A binder for the head completion protein of Escherichia phage T5 faces a mixed chemical problem. The site combines helices bearing small aliphatic and large aromatic side chains with loops rich in polar groups. Covering the former sheds water favorably, while burying the latter calls for replacement hydrogen bonds. All structures and binding outcomes here are computed, not measured.

Target sequence: MQIITAEDYRLYGGLKRPELESGVEVMITAANALITSLLGMDDADAVDQLITTKPTRKKYFLSSPSATSVTKMTINDKEIDPEQYKLYSDGVILLKFNPPEGYMDVEYTQGGFNPMPEDLKLAACMLVDHWHKQDYRQARTIGGETVTFNNTKSGIPEHIRTIIEVYRRV

Starting minibinder: SRRRVYVFPNDDGRRFLVYQEEDDDGNYYIYIDYDRNGRYDYLVYIYWKGDELYLEIYDLRRQ

Modelled complex:
């Protein structure tokens, strides 16, 4: 589940920079994955590839019956307007048109939030910021070059845990 | 241990893969495949020390 984007983090920090350091982007990815796990959610964005054939069909099934929203659909790499299809509760997609023959790629969420709660986004930003501000280096070579990390101040602050606990699934 | 697979968007709209494994001690191994080429670009190791999580990043592109 993508809780925050790089843009969300840039806005949180009040930074007017067009790009982030690569280490920060990795921390954002890690925060999104970790918080999803701490929420007790198994979901992330998923991608299915389906085959459109003749005779034309409008009803398609995702591999996940727990899909909650479609974030993007393409047919033969052409993006389809969200108003031209509908997702039903059992992972069933109904197209409102006759598709061309080819491949349909469906990007979707499973059991996530829509919209993403603002306090959960804040918690993710605060976690990344907590890690980023602790710019300690402990060199460890894997394949010749080392990525910097901080191992002494990287915990989850109590107020971040409190927010995560509000949204935890049982 | 528990394994999860995530698909995240890049800033440019491309998708990348994240593989997460939780060990029996509650530590996390997060492998990131930004290029979707089946080779990991980064490993993020997250471990508990008391009630705090610590983070280590390993750059795997230079093997």
């Amino acid at each position: 589940m993508q809780i925050i984007t790089a843009e969300d983090y840039r806005l949180y920090g009040g930074l007017k920079r067009p790009e982030l350091e690569s280490g920060v982007e990795v921390m954002i990815t890690a925060a999104n994955a970790l918080i999803t796990s701490l929420l007790g959610m198994d979901d992330a964005d998923a991608v299915d590839q389906l085959i459109t054939t003749k005779p034309t069909r409008k009803k398609y099934f995702l591999s996940s019956p727990s899909a909650t929203s479609v974030t993007k659909m393409t047919i033969n790499d052409k993006e389809i307007d969200p108003e031209q299809y509908k997702l039903y509760s059992d992972g069933v997609i109904l197209l409102k048109f006759n598709p061309p023959e080819g491949y349909m790629d469906v990007e979707y969420t499973q059991g996530g939030f829509n919209p993403m709660p603002e306090d959960l986004k804040l918690a993710a930003c605060m976690l990344v910021d907590h890690w980023h501000k602790q710019d300690y280096r402990q060199a460890r070579t894997i394949g010749g070059e080392t990525v910097t990390f901080n191992n002494t101040k990287s915990g989850i602050p109590e107020h971040i845990r409190t927010i995560i606990e509000v949204y935890r699934r049982v | 241990s528990r394994r999860r697979v995530y698909v995240f968007p890049n800033d440019d709209g491309r998708r990348f893969l994240v593989y997460q494994e939780e060990d029996d001690d509650g530590n996390y191994y997060i492998y990131i495949d930004y290029d979707r080429n089946g080779r990991y670009d980064y490993l993020v190791y997250i471990y508990w020390k008391g009630d705090e999580l610590y983070l280590e990043i390993y750059d795997l592109r230079r093997q």

The binder's 63 residues include five strands, which lie against the target helix bearing Val26, Thr29, Ala33 and Ser37 and reach toward target Trp131. Each design is made from, and compared with, the best so far, called the reference. Substituted residues are always the binder's, and the partners they touch are the target's.

Q: What happens with I32Y, I57M and D59F? Binder Ile32 rests on target Thr29, Ile57 touches Val26, Met27 and Val147, and Asp59 has no steady partner.

A: The modelled interface deteriorates sharply. The binder cannot be placed reliably, so no new contacts can be read. Replacing both isoleucines may spoil the fit against the helix.

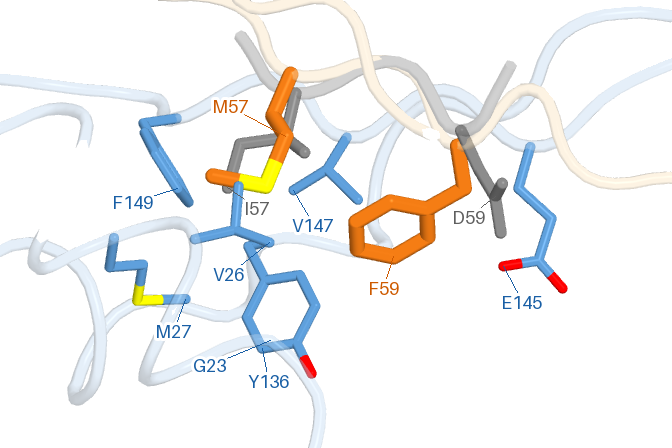
I57M and D59F are shown with old side chains in gray, new ones in orange, and target residues including Val26, Met27 and Val147 in blue. In every panel, a dashed line is a polar contact in that particular model; the text counts only contacts that most of the models share.

Q: How do Y6L and G13E fare? Tyr6, on the first strand, lies against target Ala33 and Thr36, while Gly13 makes no lasting contact.

A: The prediction is about level, and the reference stays. Leu6 reaches only Ala33, and Glu13 finds no partner. In a shifted pose, a salt bridge from binder Arg2 to target Asp48 may offset lost packing.

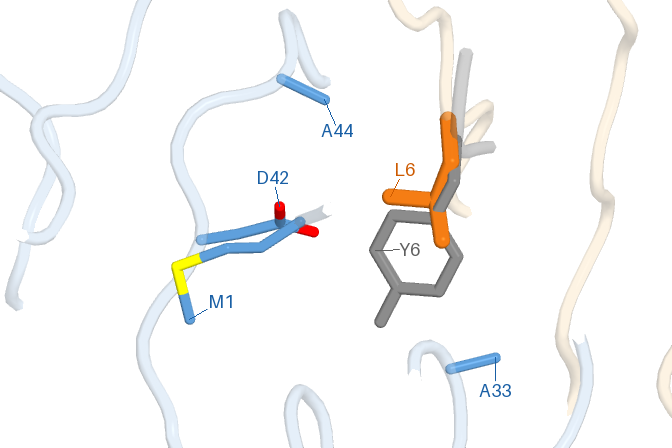
Y6L appears near target Ala33 and Asp42, with the old binder laid onto the new pose.

Q: What about E52N and L55F on the fifth strand, where Glu52 touches target Gly155 and Leu55 touches Trp131?

A: This design is expected to be a weaker binder. Asn52 hydrogen-bonds to the backbone of target Lys153 and Ser154, and Phe55 meets Met27, Trp131 and Asn150. These gains do not explain the decline, although the pose does move.

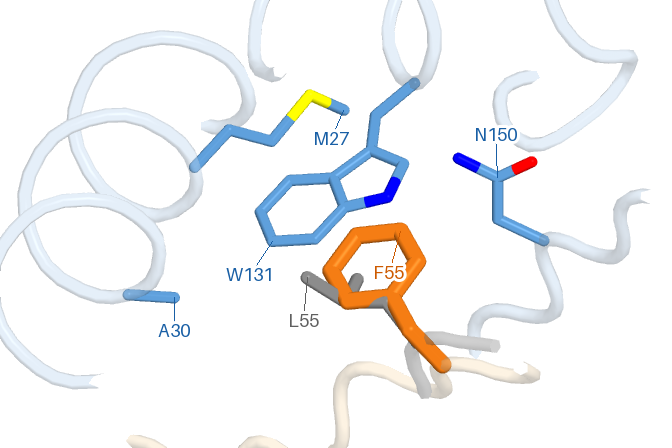
L55F is shown with target Met27, Trp131 and Asn150.

Q: And if E52N is paired with L55N, again replacing the contacts with target Gly155 and Trp131?

A: The modelled interface holds steady, so the reference is kept. Asn52 touches Gly155, while Asn55 stays on Trp131 and hydrogen-bonds to target Tyr136 and Asn151. Only position 55 separates this design from the previous one, suggesting that the bulky ring is the difficulty there.

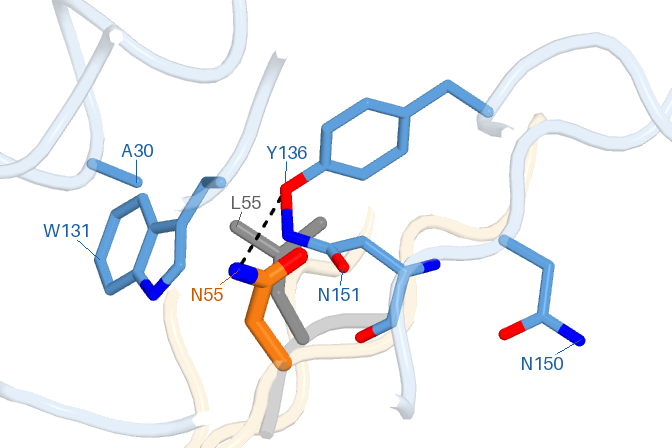
L55N sits among target Trp131, Tyr136 and Asn151.

Q: What do R2H and D11L do? Arg2 forms a salt bridge with target Asp42, and the loop residue Asp11 lies near the like-charged Glu25.

A: The prediction hardly changes, and neither is adopted. The binder shifts, His2 has no stable partner, and Leu11 touches target Ala6. Losing an attraction and relieving a repulsion may cancel out.

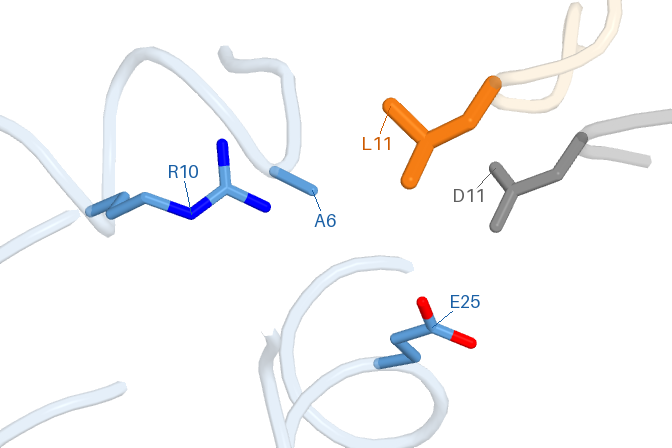
D11L is drawn with target Ala6, Arg10 and Glu25.

Q: How do R15F and D51K compare? Arg15 pairs with target Glu107, and the backbone of Asp51 hydrogen-bonds to Arg161.

A: They come out about even in the prediction and are set aside. Phe15 finds target Pro82, while Lys51 only grazes Arg161. New first-strand hydrogen bonds in the altered pose may compensate.

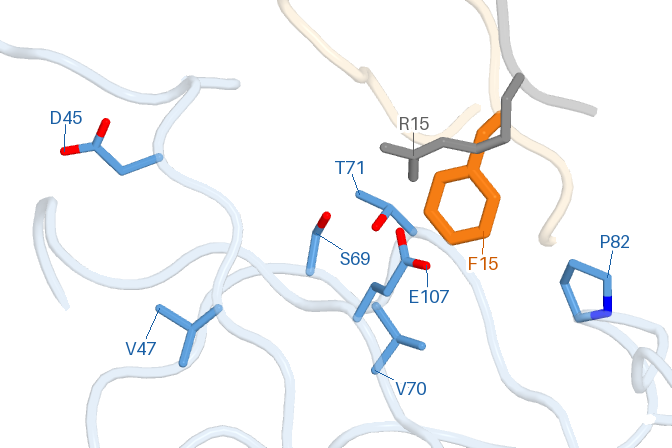
R15F appears with target Asp45, Pro82 and Glu107.

Q: What follows from R15G and R62K? Arg15 bridges to target Glu107, while Arg62 just brushes Gly143 and Glu145.

A: Predicted binding is similar, leaving the reference in place. Gly15 loses contact, and Lys62 approaches the positive target Arg140. As the binder moves, its Arg14 pairs with target Asp105, perhaps replacing the lost bridge.

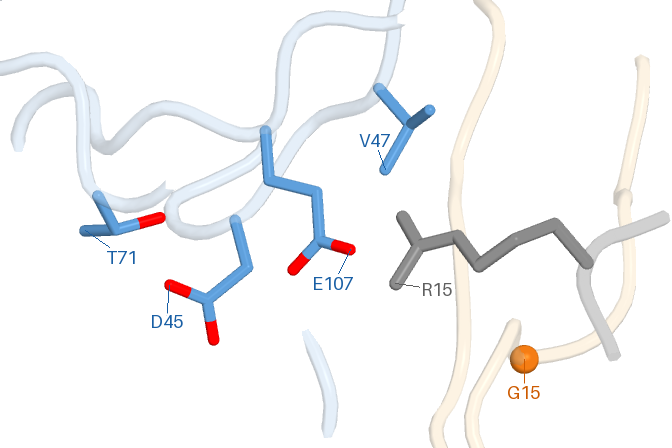
R15G is shown beside target Asp45, Thr71 and Glu107.

Q: What is the effect of F8L and V18M? Phe8 nestles among target Met1, Gln2, Thr29 and Asn32, while Val18 scarcely reaches Thr29 and Ala33.

A: The design comes out behind in the prediction. Met18 touches Ala33, but Leu8 has no steady contact, and binder Tyr6 and Pro9 lose their packing as the pose changes. The ring probably anchors the first strand, though its removal is not tested alone.

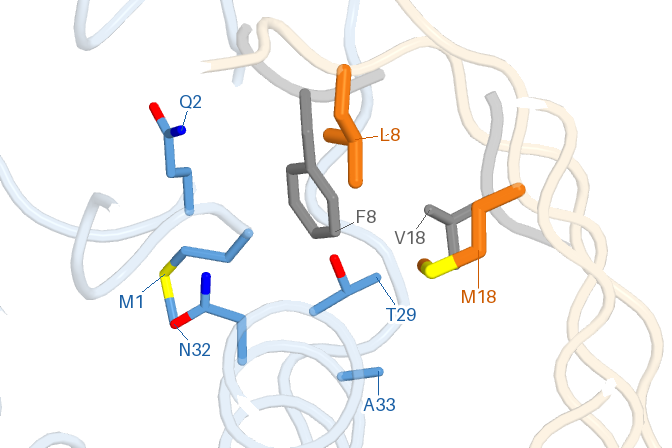
F8L and V18M are drawn with target Met1, Gln2, Thr29, Asn32 and Ala33.

Q: What happens with Y6F and E56R? Tyr6 lies on target Ala33 and Thr36, and Glu56 has no regular partner.

A: The modelled interface improves, and both substitutions enter the reference. Phe6 keeps the same partners, and Arg56 skims target Val147 and Thr148. Binder Ile46 now reaches target Trp131, and binder Trp48 reaches Arg161. Shedding the hydroxyl may suit the helix surface, but the charge reversal could also contribute.

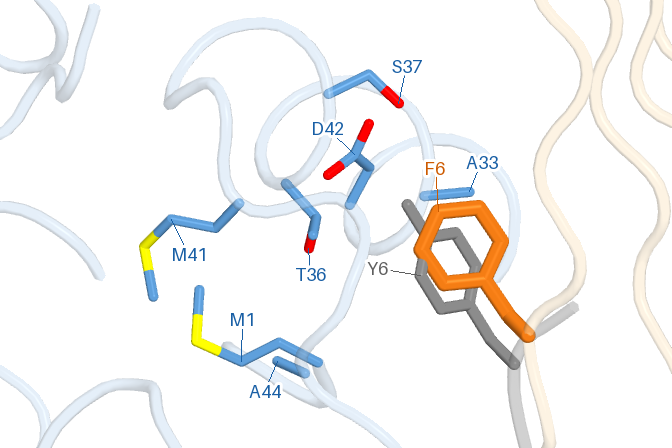
Y6F is shown against target Ala33, Thr36 and Ser37.

Q: How do W48F and L55I fare? Trp48, on the fourth strand, leans on target Arg161, and Leu55 on Trp131 and Phe149.

A: A weaker binder is expected. Phe48 meets target Leu34 and Ile156, while Ile55 retains only Trp131. The pose changes and binder Phe8, Tyr34 and Val44 lose helix contacts, a plausible cost.

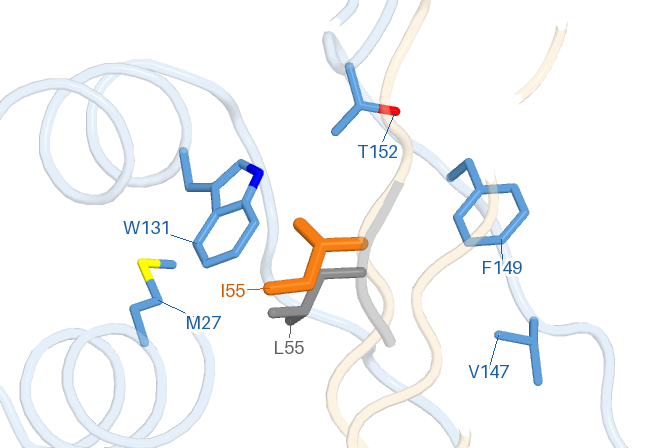
L55I appears with target Met27, Trp131 and Phe149.

Q: What about D51Y and I57G? Asp51 forms a salt bridge with target Arg161 near the like-charged Glu158, and Ile57 covers Val26 and Met27.

A: The modelled interface deteriorates. Tyr51 hydrogen-bonds to the backbone of target Thr152 and Lys153, but Gly57 merely brushes the stretch around Arg140. Uncovering the hydrophobic patch is a likely cause, alongside the lost salt bridge.

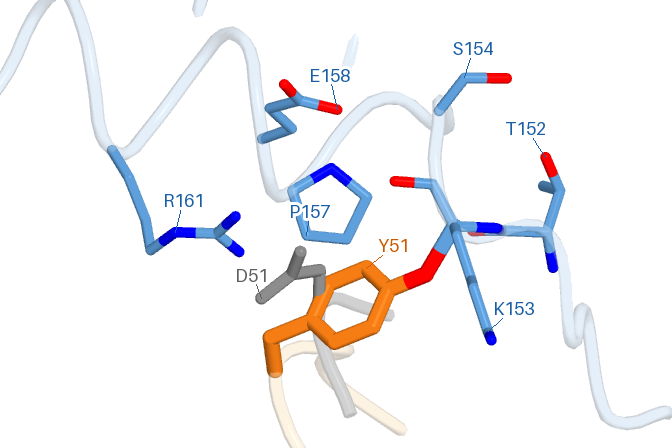
D51Y is drawn among target Thr152, Lys153, Glu158 and Arg161.

Q: What do R15P, L53M and R56E do? Arg15 bridges to target Asp48 and Glu107, Leu53 touches Leu127, and Arg56 grazes Val147 and Thr148.

A: The prediction is roughly unchanged, and the reference stands. Pro15 loses the bridges, Met53 reaches target Trp131, Gly155 and Ile156, and Glu56 pairs backbones with Asn150. In this shifted pose, fifth-strand gains may balance losses elsewhere.

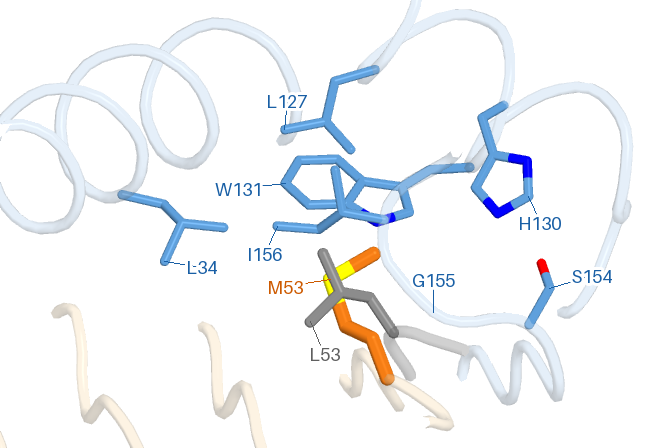
L53M is shown with target Leu127, Trp131, Gly155 and Ile156.

Q: How do Q20W and W48E compare? Gln20, on the second strand, hydrogen-bonds to target Ser37, and Trp48 rests on Arg161.

A: This design falls far behind in the prediction. Trp20 covers target Ala33, Leu34 and Ser37, while Glu48 hydrogen-bonds along Thr152 to Ser154. The binder moves and sheds first-strand contacts, perhaps because of bulk at 20, charge at 48, or both.

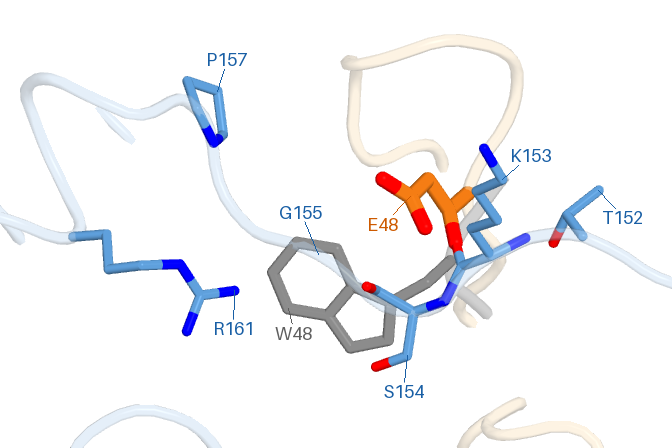
W48E appears beside target Thr152, Lys153, Ser154 and Arg161.

Q: What follows from L53M with R62N? Leu53 touches target Leu127, and Arg62 has no lasting contact.

A: Expected binding stays about the same, so neither is carried forward. Met53 reaches target Trp131 and Ile156, and Asn62 remains free. Contacts lost by binder Tyr34, Ile46 and Trp48 may offset the gain.

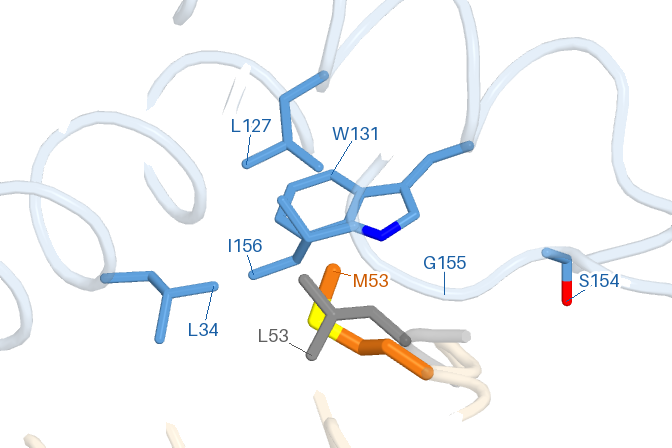
L53M is drawn near target Leu127, Trp131 and Ile156.

Q: What happens with K49Y and R56L? Lys49 has no steady partner, and Arg56 lightly touches target Val147 and Thr148.

A: The prediction puts this design behind. Tyr49 meets target Asn150, and Leu56 meets Ala139 and Thr146, while binder Ile57 leaves Met27. That loss, or removing two positive charges, may matter, but the contacts give no clear explanation.

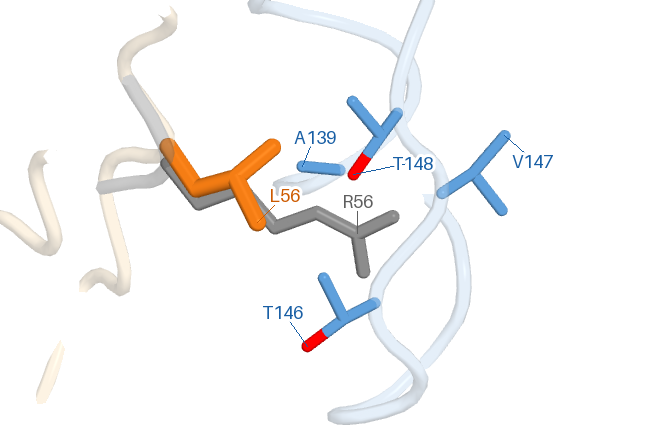
R56L is shown with target Ala139, Thr146, Val147 and Thr148.

Q: What if W48F accompanies L53M? Trp48 lies against target Arg161, and Leu53 against Leu127.

A: This design is expected to be a stronger binder and becomes the reference. In a shifted pose, Phe48 settles on target Lys153, Gly155 and Ile156. Met53 spans Leu127, Trp131, Gly155 and Ile156, with backbone hydrogen bonds to His130, Gln134 and Gly155. Neither substitution brings a gain in its earlier combinations, so the smaller ring and flexible methionine probably fit this region together.

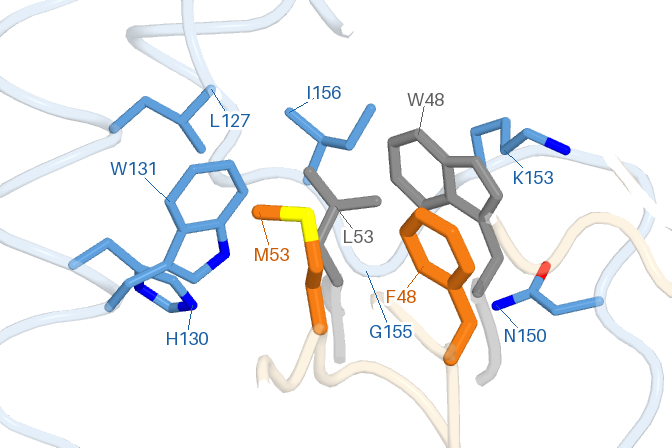
L53M and W48F appear among target Leu127, Trp131, Lys153 and Ile156.

Q: How do Q20L, K49E and L55I fare? Gln20 hydrogen-bonds to target Ser37, Lys49 skims Thr146, and Leu55 touches Met27, Trp131 and Tyr136.

A: They come out slightly ahead in the prediction, and all three join the reference. Leu20 covers target Ala33, Leu34 and Ser37, Glu49 rests on Thr146, and Ile55 keeps Trp131. Leucine plausibly suits this largely nonpolar helix face, though its contribution is not isolated.

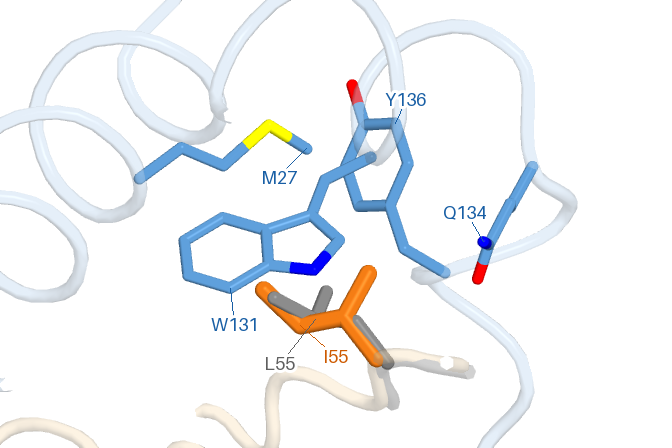
L55I is drawn with target Met27, Trp131, Gln134 and Tyr136.

Q: What do F48E and R56E do? Phe48 lies on target Lys153, Gly155 and Ile156. Arg56, though near Arg140, now forms a salt bridge with Glu145 and hydrogen-bonds to the Asp135 backbone.

A: The modelled interface deteriorates. The binder shifts, and Glu48 pairs with target Arg161, but Glu56 only brushes the loop around Glu145. The new bridge apparently cannot repay the lost ring packing and arginine contacts.

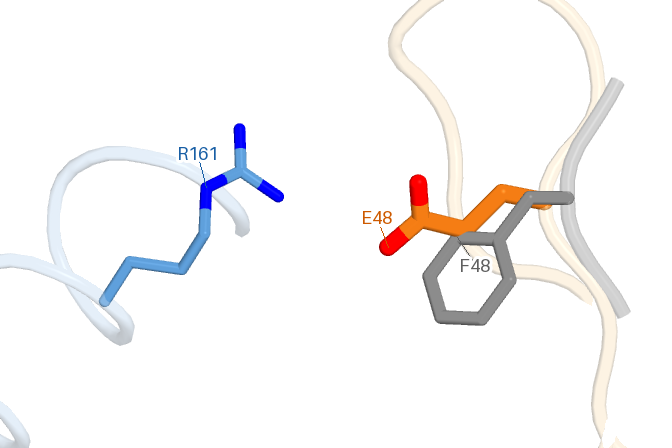
F48E is shown with target Arg161, the old binder being laid onto the new pose.

Q: What about F48R and M53L? Phe48 touches target Lys153, Gly155 and Ile156, while Met53 touches Trp131 and Ile156 and pairs backbones with Gly155.

A: A much weaker binder is expected. The pose moves, Arg48 hydrogen-bonds to the Lys153 backbone but leaves Ile156, and Leu53 keeps similar packing without the Gly155 backbone pairing. This fits the idea that the two positions work together.

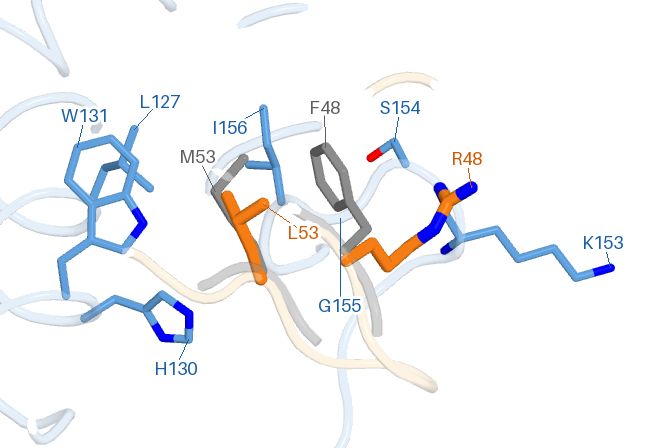
M53L and F48R appear with target Trp131, Lys153, Gly155 and Ile156.

The best design overall carries Y6F, Q20L, W48F, K49E, L53M, L55I and E56R. It comes out far ahead of the start in the prediction, with a confidently modelled interface.

Its sequence: SRRRVFVFPNDDGRRFLVYLEEDDDGNYYIYIDYDRNGRYDYLVYIYFEGDEMYIRIYDLRRQ

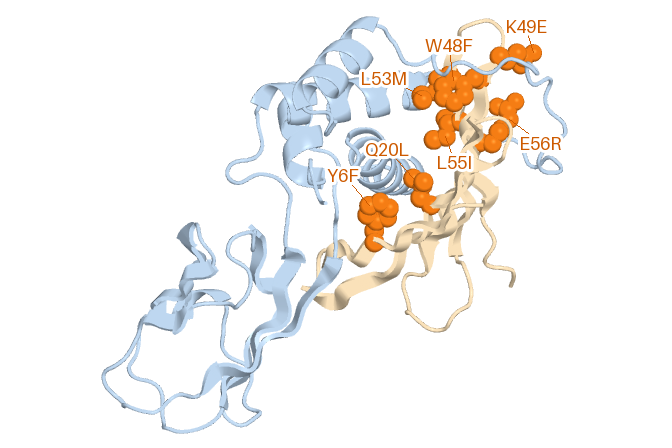
The whole final complex shows the target in pale blue and the binder in pale orange, with side chains that differ from the start as orange spheres.

Against this target, the predictions favor a hydrophobic sheet face with polar contacts around it. Along the helix from target Val26 to Ser37, they favor aromatic rings at binder positions 6 and 8, a medium aliphatic side chain at 20, and the isoleucines retained at 32 and 57. Near target Trp131 and Ile156, they favor binder Phe48 and Met53 together, a modestly sized residue at 55, and fifth-strand backbone hydrogen bonds. Binder Arg56 supplies a partner for target Glu145, while position 15 appears tolerant.

The changes to avoid, mostly judged in combination, are a charge at binder position 48, large rings at 20 or 55, loss of the ring at 8, and glycine at 57. Added local contacts often bring no predicted gain when the binder gives up packing elsewhere.